Reshaping an antibody against a DUF6894 protein

The target is a DUF6894 domain-containing protein from Aurantimonas: MARFFFNLHDGVDLPDNVGSEHSDMAGVRGEAVAFLTERVRGNLLDKKDHAAWLLSVTDESKNTVLTLTFSAALQVTSEGLGA

The starting antibody Fv has these heavy-chain and light-chain sequences: VH: DVQLQESGPGLVKPSQSLSLTCTVTGYSILSFRVLNWIRQFPGNKLEWMGYIYSSGNTYYNPSLKSRISITRDTSKNQFFLQLNSVTTEDTATYYCAIDDYGKSYWGQGTLVTVSA VL: DIVLTQSPTIMSVSPGEKVTLTCSASSSVSSSGLYWYQQKPGSSPKVWIYSASNLASGVPARFSGSGSGTSYSLTISSMEAEDAASYFCLQNYHRPLTFGGGTKLELK

A model of the two together, with the target as the first chain:
Amino acid sequence: MARFFFNLHDGVDLPDNVGSEHSDMAGVRGEAVAFLTERVRGNLLDKKDHAAWLLSVTDESKNTVLTLTFSAALQVTSEGLGA
Amino acid sequence: DVQLQESGPGLVKPSQSLSLTCTVTGYSILSFRVLNWIRQFPGNKLEWMGYIYSSGNTYYNPSLKSRISITRDTSKNQFFLQLNSVTTEDTATYYCAIDDYGKSYWGQGTLVTVSA
Amino acid sequence: DIVLTQSPTIMSVSPGEKVTLTCSASSSVSSSGLYWYQQKPGSSPKVWIYSASNLASGVPARFSGSGSGTSYSLTISSMEAEDAASYFCLQNYHRPLTFGGGTKLELK
């Protein structure tokens, strides 16, 4: 088990100073994907309508072991609500 | 907006278990890094009891480790505290709280009295 | 465990005076994990300053936070009646998370 820190950048730096323990990189990847997916869903539904999220996972020595980037642009067209 | 509400019995007998529920509205509890239980004793001293991390891993205050359990039910958007073998020294106001990269959301607190 | 020491336990301050509340840690803590809470009687603690220097939403600009390592402070540039409350520091750097004992700030 080693401790990993899931640092988020969404226009500001949001360092994770708590961390989560995992025994292998499959667990680290699983948490990174699950967490970022839930975070993106919440932000798009909350009308924070952009753009790029960077999740940088570091170990206790501050080495980056995984990065996950997600970008989205929400565009509403008028054709979807026509008569 | 995120709101937290503690619920559970306000009176527990010594040697029994204290069980509390935190109900969260506004966002999925999986969207947050850390879900905490914190208590405040008479005299206003605050104690962090433990948290459940977004991965589902739990971390407890060593002073409580043999007695405490924190769990969650993601389908109900709730997380729970169980404290076993309580004594009168466990009388406190119990808070659930969420920490999200520096933002902090707290419930109103619930007083639990341990008395024969 | 990292012990956070807040002294004095009670501080009485006249309106308009500058207030400095201190929080000393028994070993170095990251400023990103250093929080200040305000609590009034009958209410839950409210985050007041996060990551040592960032004001929570709705906190008046007369408040500021500073510090690093083992020494942190919360400053009120000019004391107002509504600022009378208990203030707690929290470190969220090492497990277990620990709170300071608090300082009760009173208006003279």

The site spans a helical stretch of the target from G30 to D46, a loop from L14 to G19, and strand residues including F6, L8 and S20 to H22. Numbering runs sequentially along each chain. All structures and binding outcomes here are computed, not measured. Each step is compared with the best design so far.

We begin with heavy-chain S28F and L30A, in CDR-H1, and predicted affinity increases. The serine only grazes target E38 and R41, whereas phenylalanine rests against G42 and L45. Alanine keeps the leucine's contact with E38. The ring plausibly helps by covering nonpolar surface over a glycine, though the two changes are not separated. Both are kept.

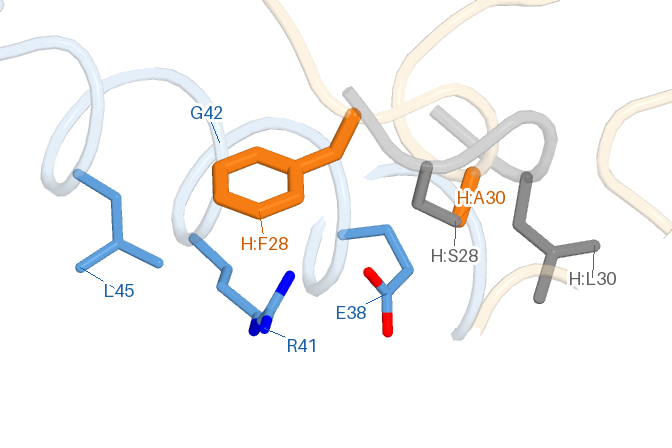
Heavy-chain S28F and L30A near target E38, R41, G42 and L45, with old side chains gray, new ones orange and target residues blue. Only one of the repeated predictions is pictured each time, with dashes for its possible hydrogen bonds; some don't hold up in repeat predictions, and the text doesn't count them.

Next come heavy-chain V34H and Y53T with light-chain S51Y, and predicted binding is improved. In CDR-H2, threonine gives up the tyrosine's contacts with target G19 and S20 and hydrogen bonds to E31, as heavy-chain S54 and S55 now do too. The new light-chain tyrosine lies against target N17, while the histidine loses valine's contact with V18. Small hydroxyl groups gathering around a carboxylate may explain the gain. All three carry forward.

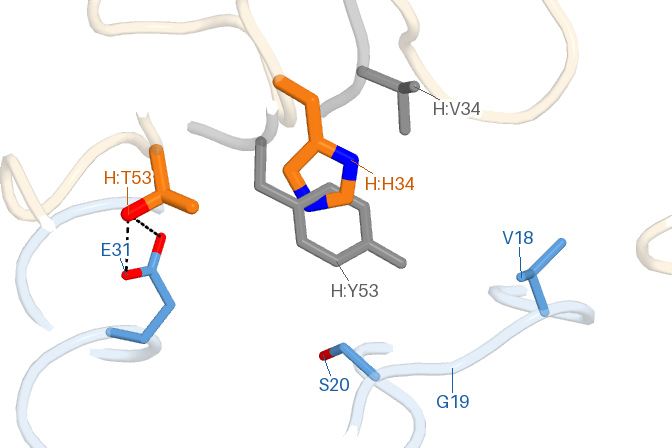
Heavy-chain Y53T and V34H with target V18, G19, S20 and E31.

With heavy-chain D100Y and light-chain N92Q, predicted affinity decreases sharply. The aspartate, in CDR-H3, forms a salt bridge with target R39. Tyrosine hydrogen bonds to that arginine and reaches L14, but it has no charge to offer. Light-chain position 92 only brushes V18 either way, so the lost charge pair is the likelier cause. We keep neither.

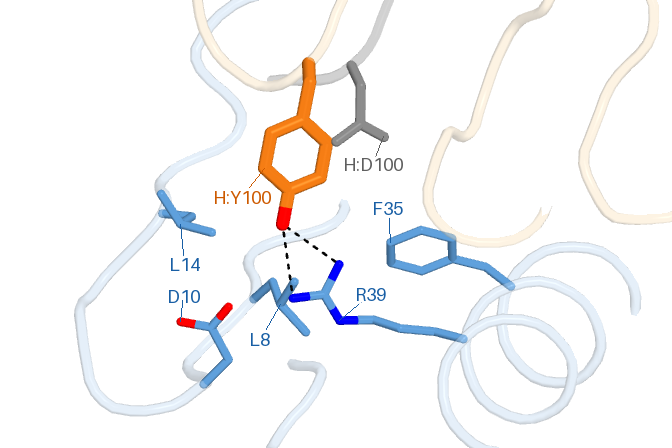
Heavy-chain D100Y with target L8, D10, L14, F35 and R39.

Now we try heavy-chain Y27W and Y59N, and the modelled interaction gets stronger. Tryptophan gives up the tyrosine's hydrogen bonds to target N43 but spreads across G42, N43 and D46. At position 59, where tyrosine has no steady contact by this stage, asparagine hydrogen bonds to E21. Heavy-chain H34 also engages target V18 and G19. Either the broader ring or the new polar contact could be responsible, and both substitutions stay.

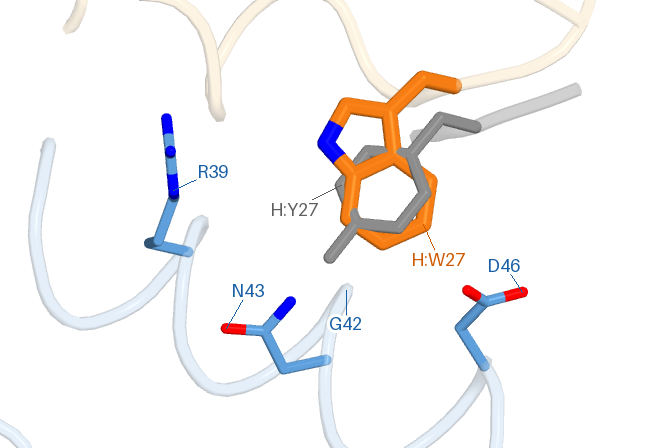
Heavy-chain Y27W with target R39, G42, N43 and D46.

Heavy-chain Y51L and S54V leave predicted binding essentially unchanged. Leucine loses the tyrosine's hydrogen bonds to target G19 and E21. Valine still touches A34 and F35, but the backbone hydrogen bond to E31 goes. New contacts from neighbouring residues may compensate. The pair is set aside.

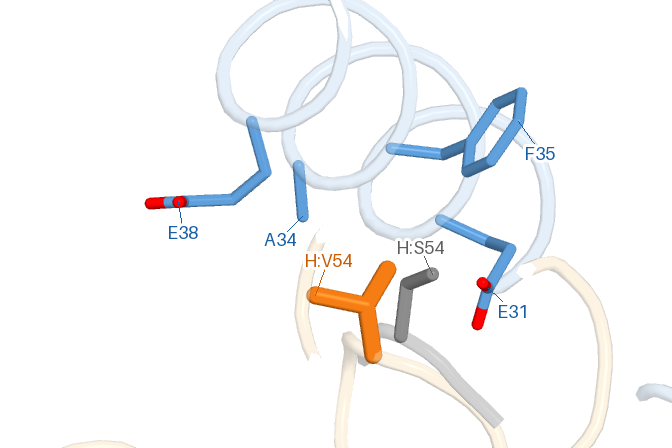
Heavy-chain S54V with target E31, A34, F35 and E38.

Heavy-chain D99E and light-chain L97W make the antibody more likely to bind, by the model. Position 99 hardly reaches target V18 with either acid. In CDR-L3, the leucine has no steady contact, while tryptophan extends to V18. Covering that hydrophobic side chain is a reasonable explanation, although neither change is tested alone. Both join the best design so far.

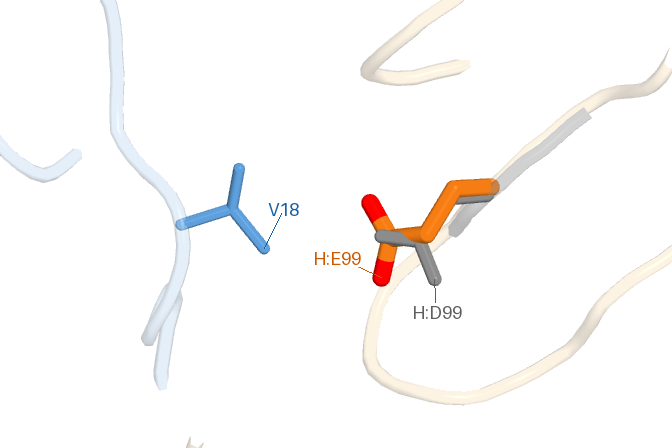
Heavy-chain D99E beside target V18.

We turn to heavy-chain N57H and light-chain Y51W, and predicted affinity stays about level. Histidine keeps the contact with target H22 but drops the asparagine's hydrogen bond to the E21 backbone. Tryptophan touches P15 where tyrosine touches N17. These exchanges bring no clear advantage and are not retained.

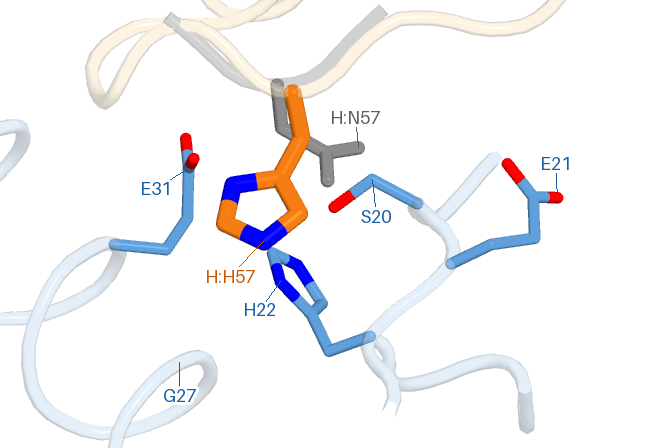
Heavy-chain N57H with target S20, E21, H22, G27 and E31.

Heavy-chain A30R with T53Y is predicted to diminish binding. Arginine adds a salt bridge to alanine's simple contact with target E38. The restored tyrosine lies against S20, H22 and E31 and bonds to the E21 backbone, but threonine's hydrogen bond to E31 disappears. That loss may matter more than the new charge pair. Both are dropped.

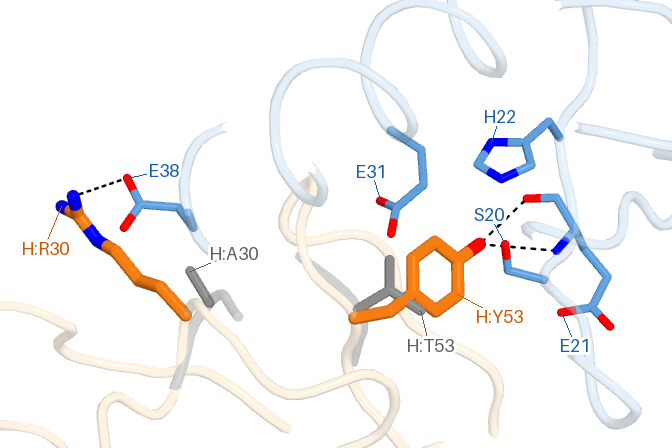
Heavy-chain T53Y and A30R with target S20, E21, H22, E31 and E38.

For heavy-chain S31Q and Y101F with light-chain Y51S, predicted binding is reduced. Glutamine keeps serine's contacts with target E38 and R39, and the light-chain serine hydrogen bonds to N17 in place of the ring contact. In CDR-H3, phenylalanine sits where tyrosine does, among L8, L14, P15, D16, F35 and R39, but cannot hydrogen bond to the F6 backbone. Heavy-chain W27 also loses contacts, so the missing hydroxyl is only one suspect. None of the three stays.

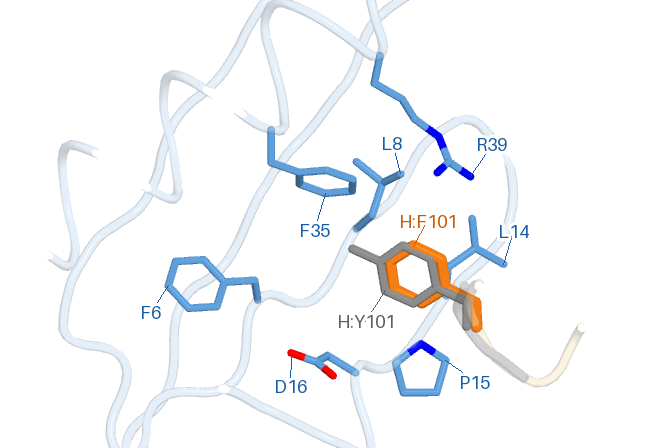
Heavy-chain Y101F with target F6, L8, L14, P15, D16, F35 and R39.

Take heavy-chain W27H with light-chain Y51S, and the modelled interaction is about as strong as before. Histidine retains only a faint touch on target D46, leaving G42 and N43, and serine scarcely reaches N17. The contacts do not explain why this costs so little, but neither large ring appears essential. The best design so far stands.

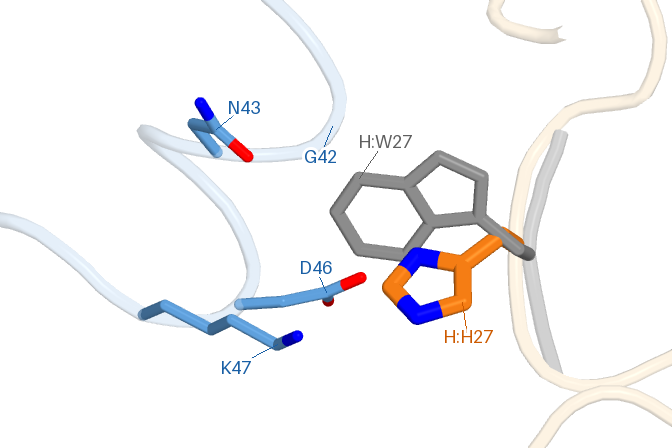
Heavy-chain W27H with target G42, N43, D46 and K47.

Light-chain Y51W and Y93F also leave predicted binding unchanged. Tryptophan again shifts the contact from target N17 to P15. Position 93 hydrogen bonds to R3 through its own backbone, which phenylalanine does equally well, so this hydroxyl seems dispensable. We pass over both.

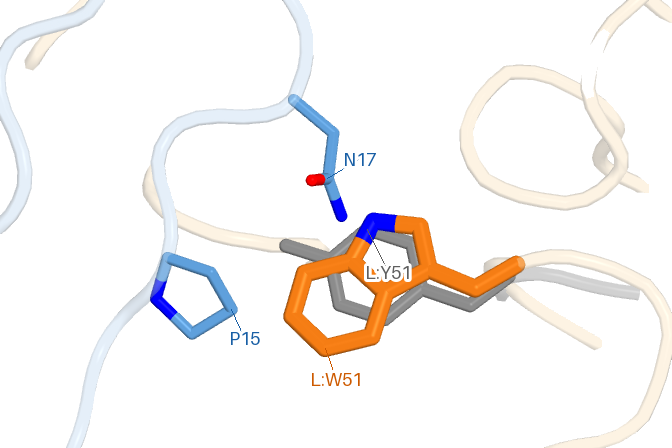
Light-chain Y51W with target P15 and N17.

With heavy-chain S54R and D100L, the antibody is far less likely to bind, by the model. Arginine makes a salt bridge with target E31, but gives up serine's backbone bond and its contacts with A34 and F35. Leucine touches F35 and abandons the salt bridge to R39. Once more, a large drop accompanies loss of the aspartate, though the bulky arginine may contribute. Neither carries forward.

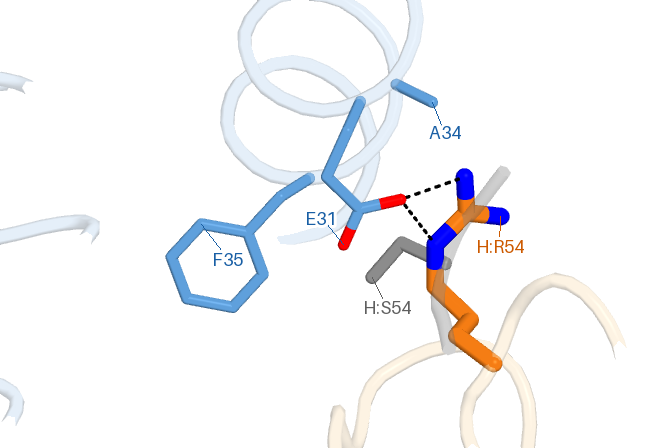
Heavy-chain S54R with target E31, A34 and F35.

Combining heavy-chain T53Y with light-chain Y51S, we find that predicted affinity decreases. Tyrosine again spreads over target S20, H22 and E31 at the expense of the E31 hydrogen bond, while serine swaps the ring contact on N17 for a hydrogen bond. Since that serine was tolerated earlier, the evidence points toward position 53, where a small polar residue seems to fit better. The pair is discarded.

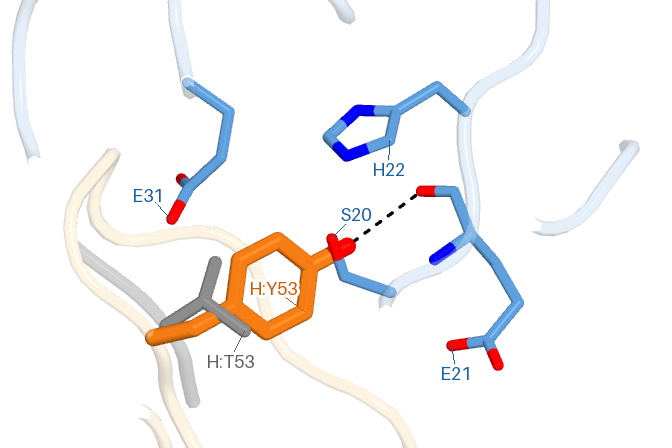
Heavy-chain T53Y with target S20, E21, H22 and E31.

Under heavy-chain N59R and D100Y, the modelled interaction gets much weaker. Arginine turns the hydrogen bond with target E21 into a salt bridge. Tyrosine touches F35 and hydrogen bonds to R39, again without the charge pair. Every replacement of heavy-chain D100 has come with a steep fall, whatever accompanies it, which suggests that R39 needs an acidic partner. We keep neither.

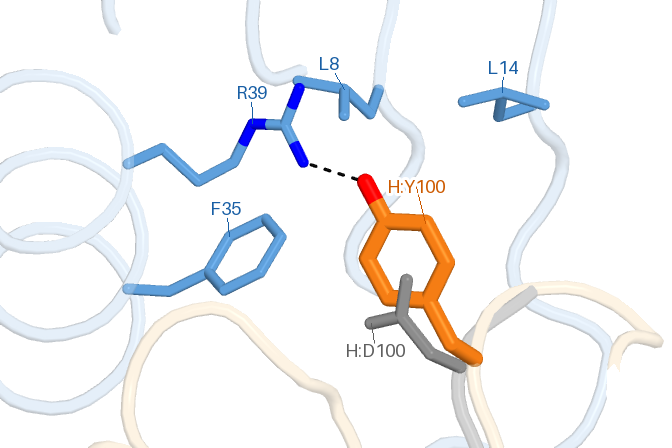
Heavy-chain D100Y with target L8, L14, F35 and R39.

Heavy-chain F28W and Y101N are predicted to diminish binding. Tryptophan covers the same target residues as phenylalanine: R41, G42 and L45. Asparagine bonds to the backbone of L14 and P15, but loses the tyrosine's F6 bond and its contacts with L8, D16, F35 and R39. A short amide probably cannot fill this largely hydrophobic pocket. Both are left behind.

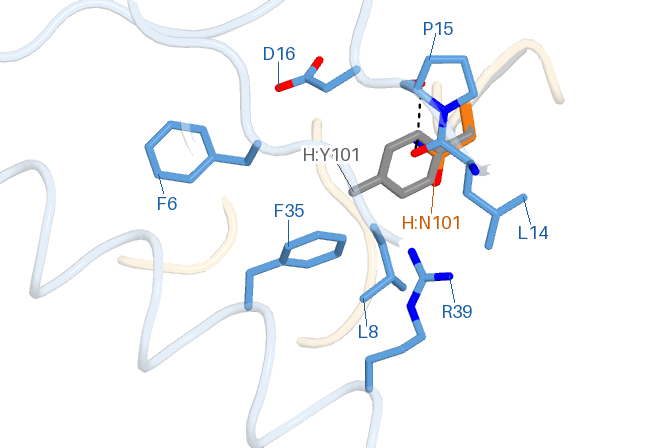
Heavy-chain Y101N with target F6, L8, L14, P15, D16, F35 and R39.

With heavy-chain N57K and Y101F, predicted binding is reduced. Lysine still touches target H22 but loses the bond to the E21 backbone, as histidine did without evident cost. Phenylalanine preserves the ring contacts and again lacks the bond to F6. Taken with the earlier variants, this suggests that the tyrosine hydroxyl matters. Neither is kept.

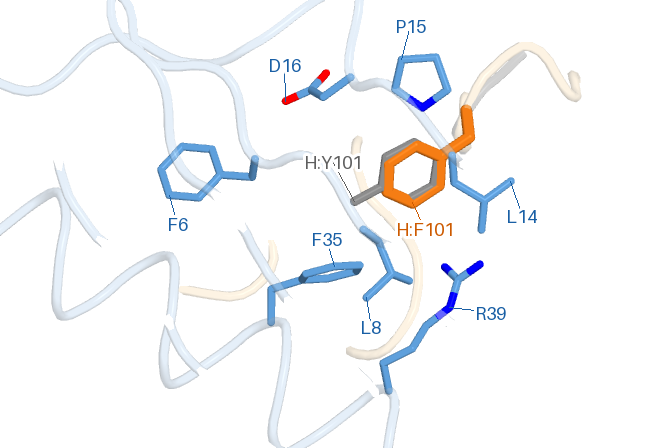
Heavy-chain Y101F with target F6, L8, L14, P15, D16, F35 and R39.

The best design overall carries heavy-chain Y27W, S28F, L30A, V34H, Y53T, Y59N and D99E, with light-chain S51Y and L97W. Its predicted binding is much improved over the start, and the model is confident in its interface.

Its sequences are: VH: DVQLQESGPGLVKPSQSLSLTCTVTGWFIASFRHLNWIRQFPGNKLEWMGYITSSGNTNYNPSLKSRISITRDTSKNQFFLQLNSVTTEDTATYYCAIEDYGKSYWGQGTLVTVSA VL: DIVLTQSPTIMSVSPGEKVTLTCSASSSVSSSGLYWYQQKPGSSPKVWIYYASNLASGVPARFSGSGSGTSYSLTISSMEAEDAASYFCLQNYHRPWTFGGGTKLELK

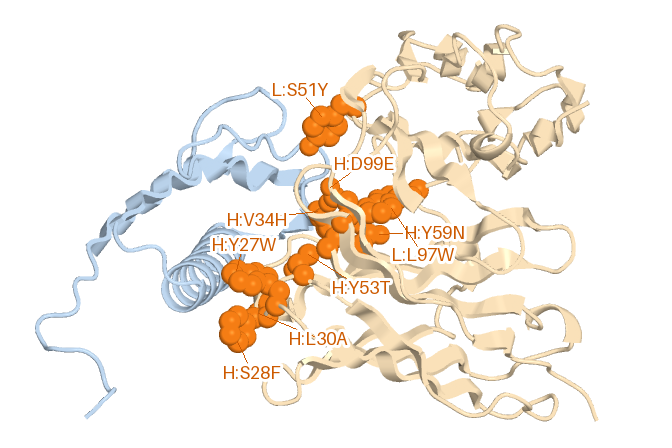
The whole final complex, with the target pale blue, the binder pale orange and side chains that differ from the start as orange spheres.

So what does this target want? The predictions favor an acid at heavy-chain 100 facing target R39, and tyrosine at heavy-chain 101, filling the pocket by L8, L14 and F35 while bonding to the F6 backbone. They favor small hydroxyl-bearing residues at heavy-chain 53 to 55 around target E31. Heavy-chain R33, never varied, bridges target D16 and E31 in both the starting and final models.

Further out, the favored design has an aromatic at heavy-chain 28 over target G42 and L45, asparagine at heavy-chain 59 for E21, and tryptophan at light-chain 97 against V18, though each arrived with another change. Heavy-chain 27 and light-chain 51 look tolerant. The predictions argue against neutralizing heavy-chain D100, removing the ring or hydroxyl of heavy-chain Y101, or putting tyrosine at heavy-chain 53. New arginine salt bridges to the target's glutamates never make up for the accompanying losses in these models.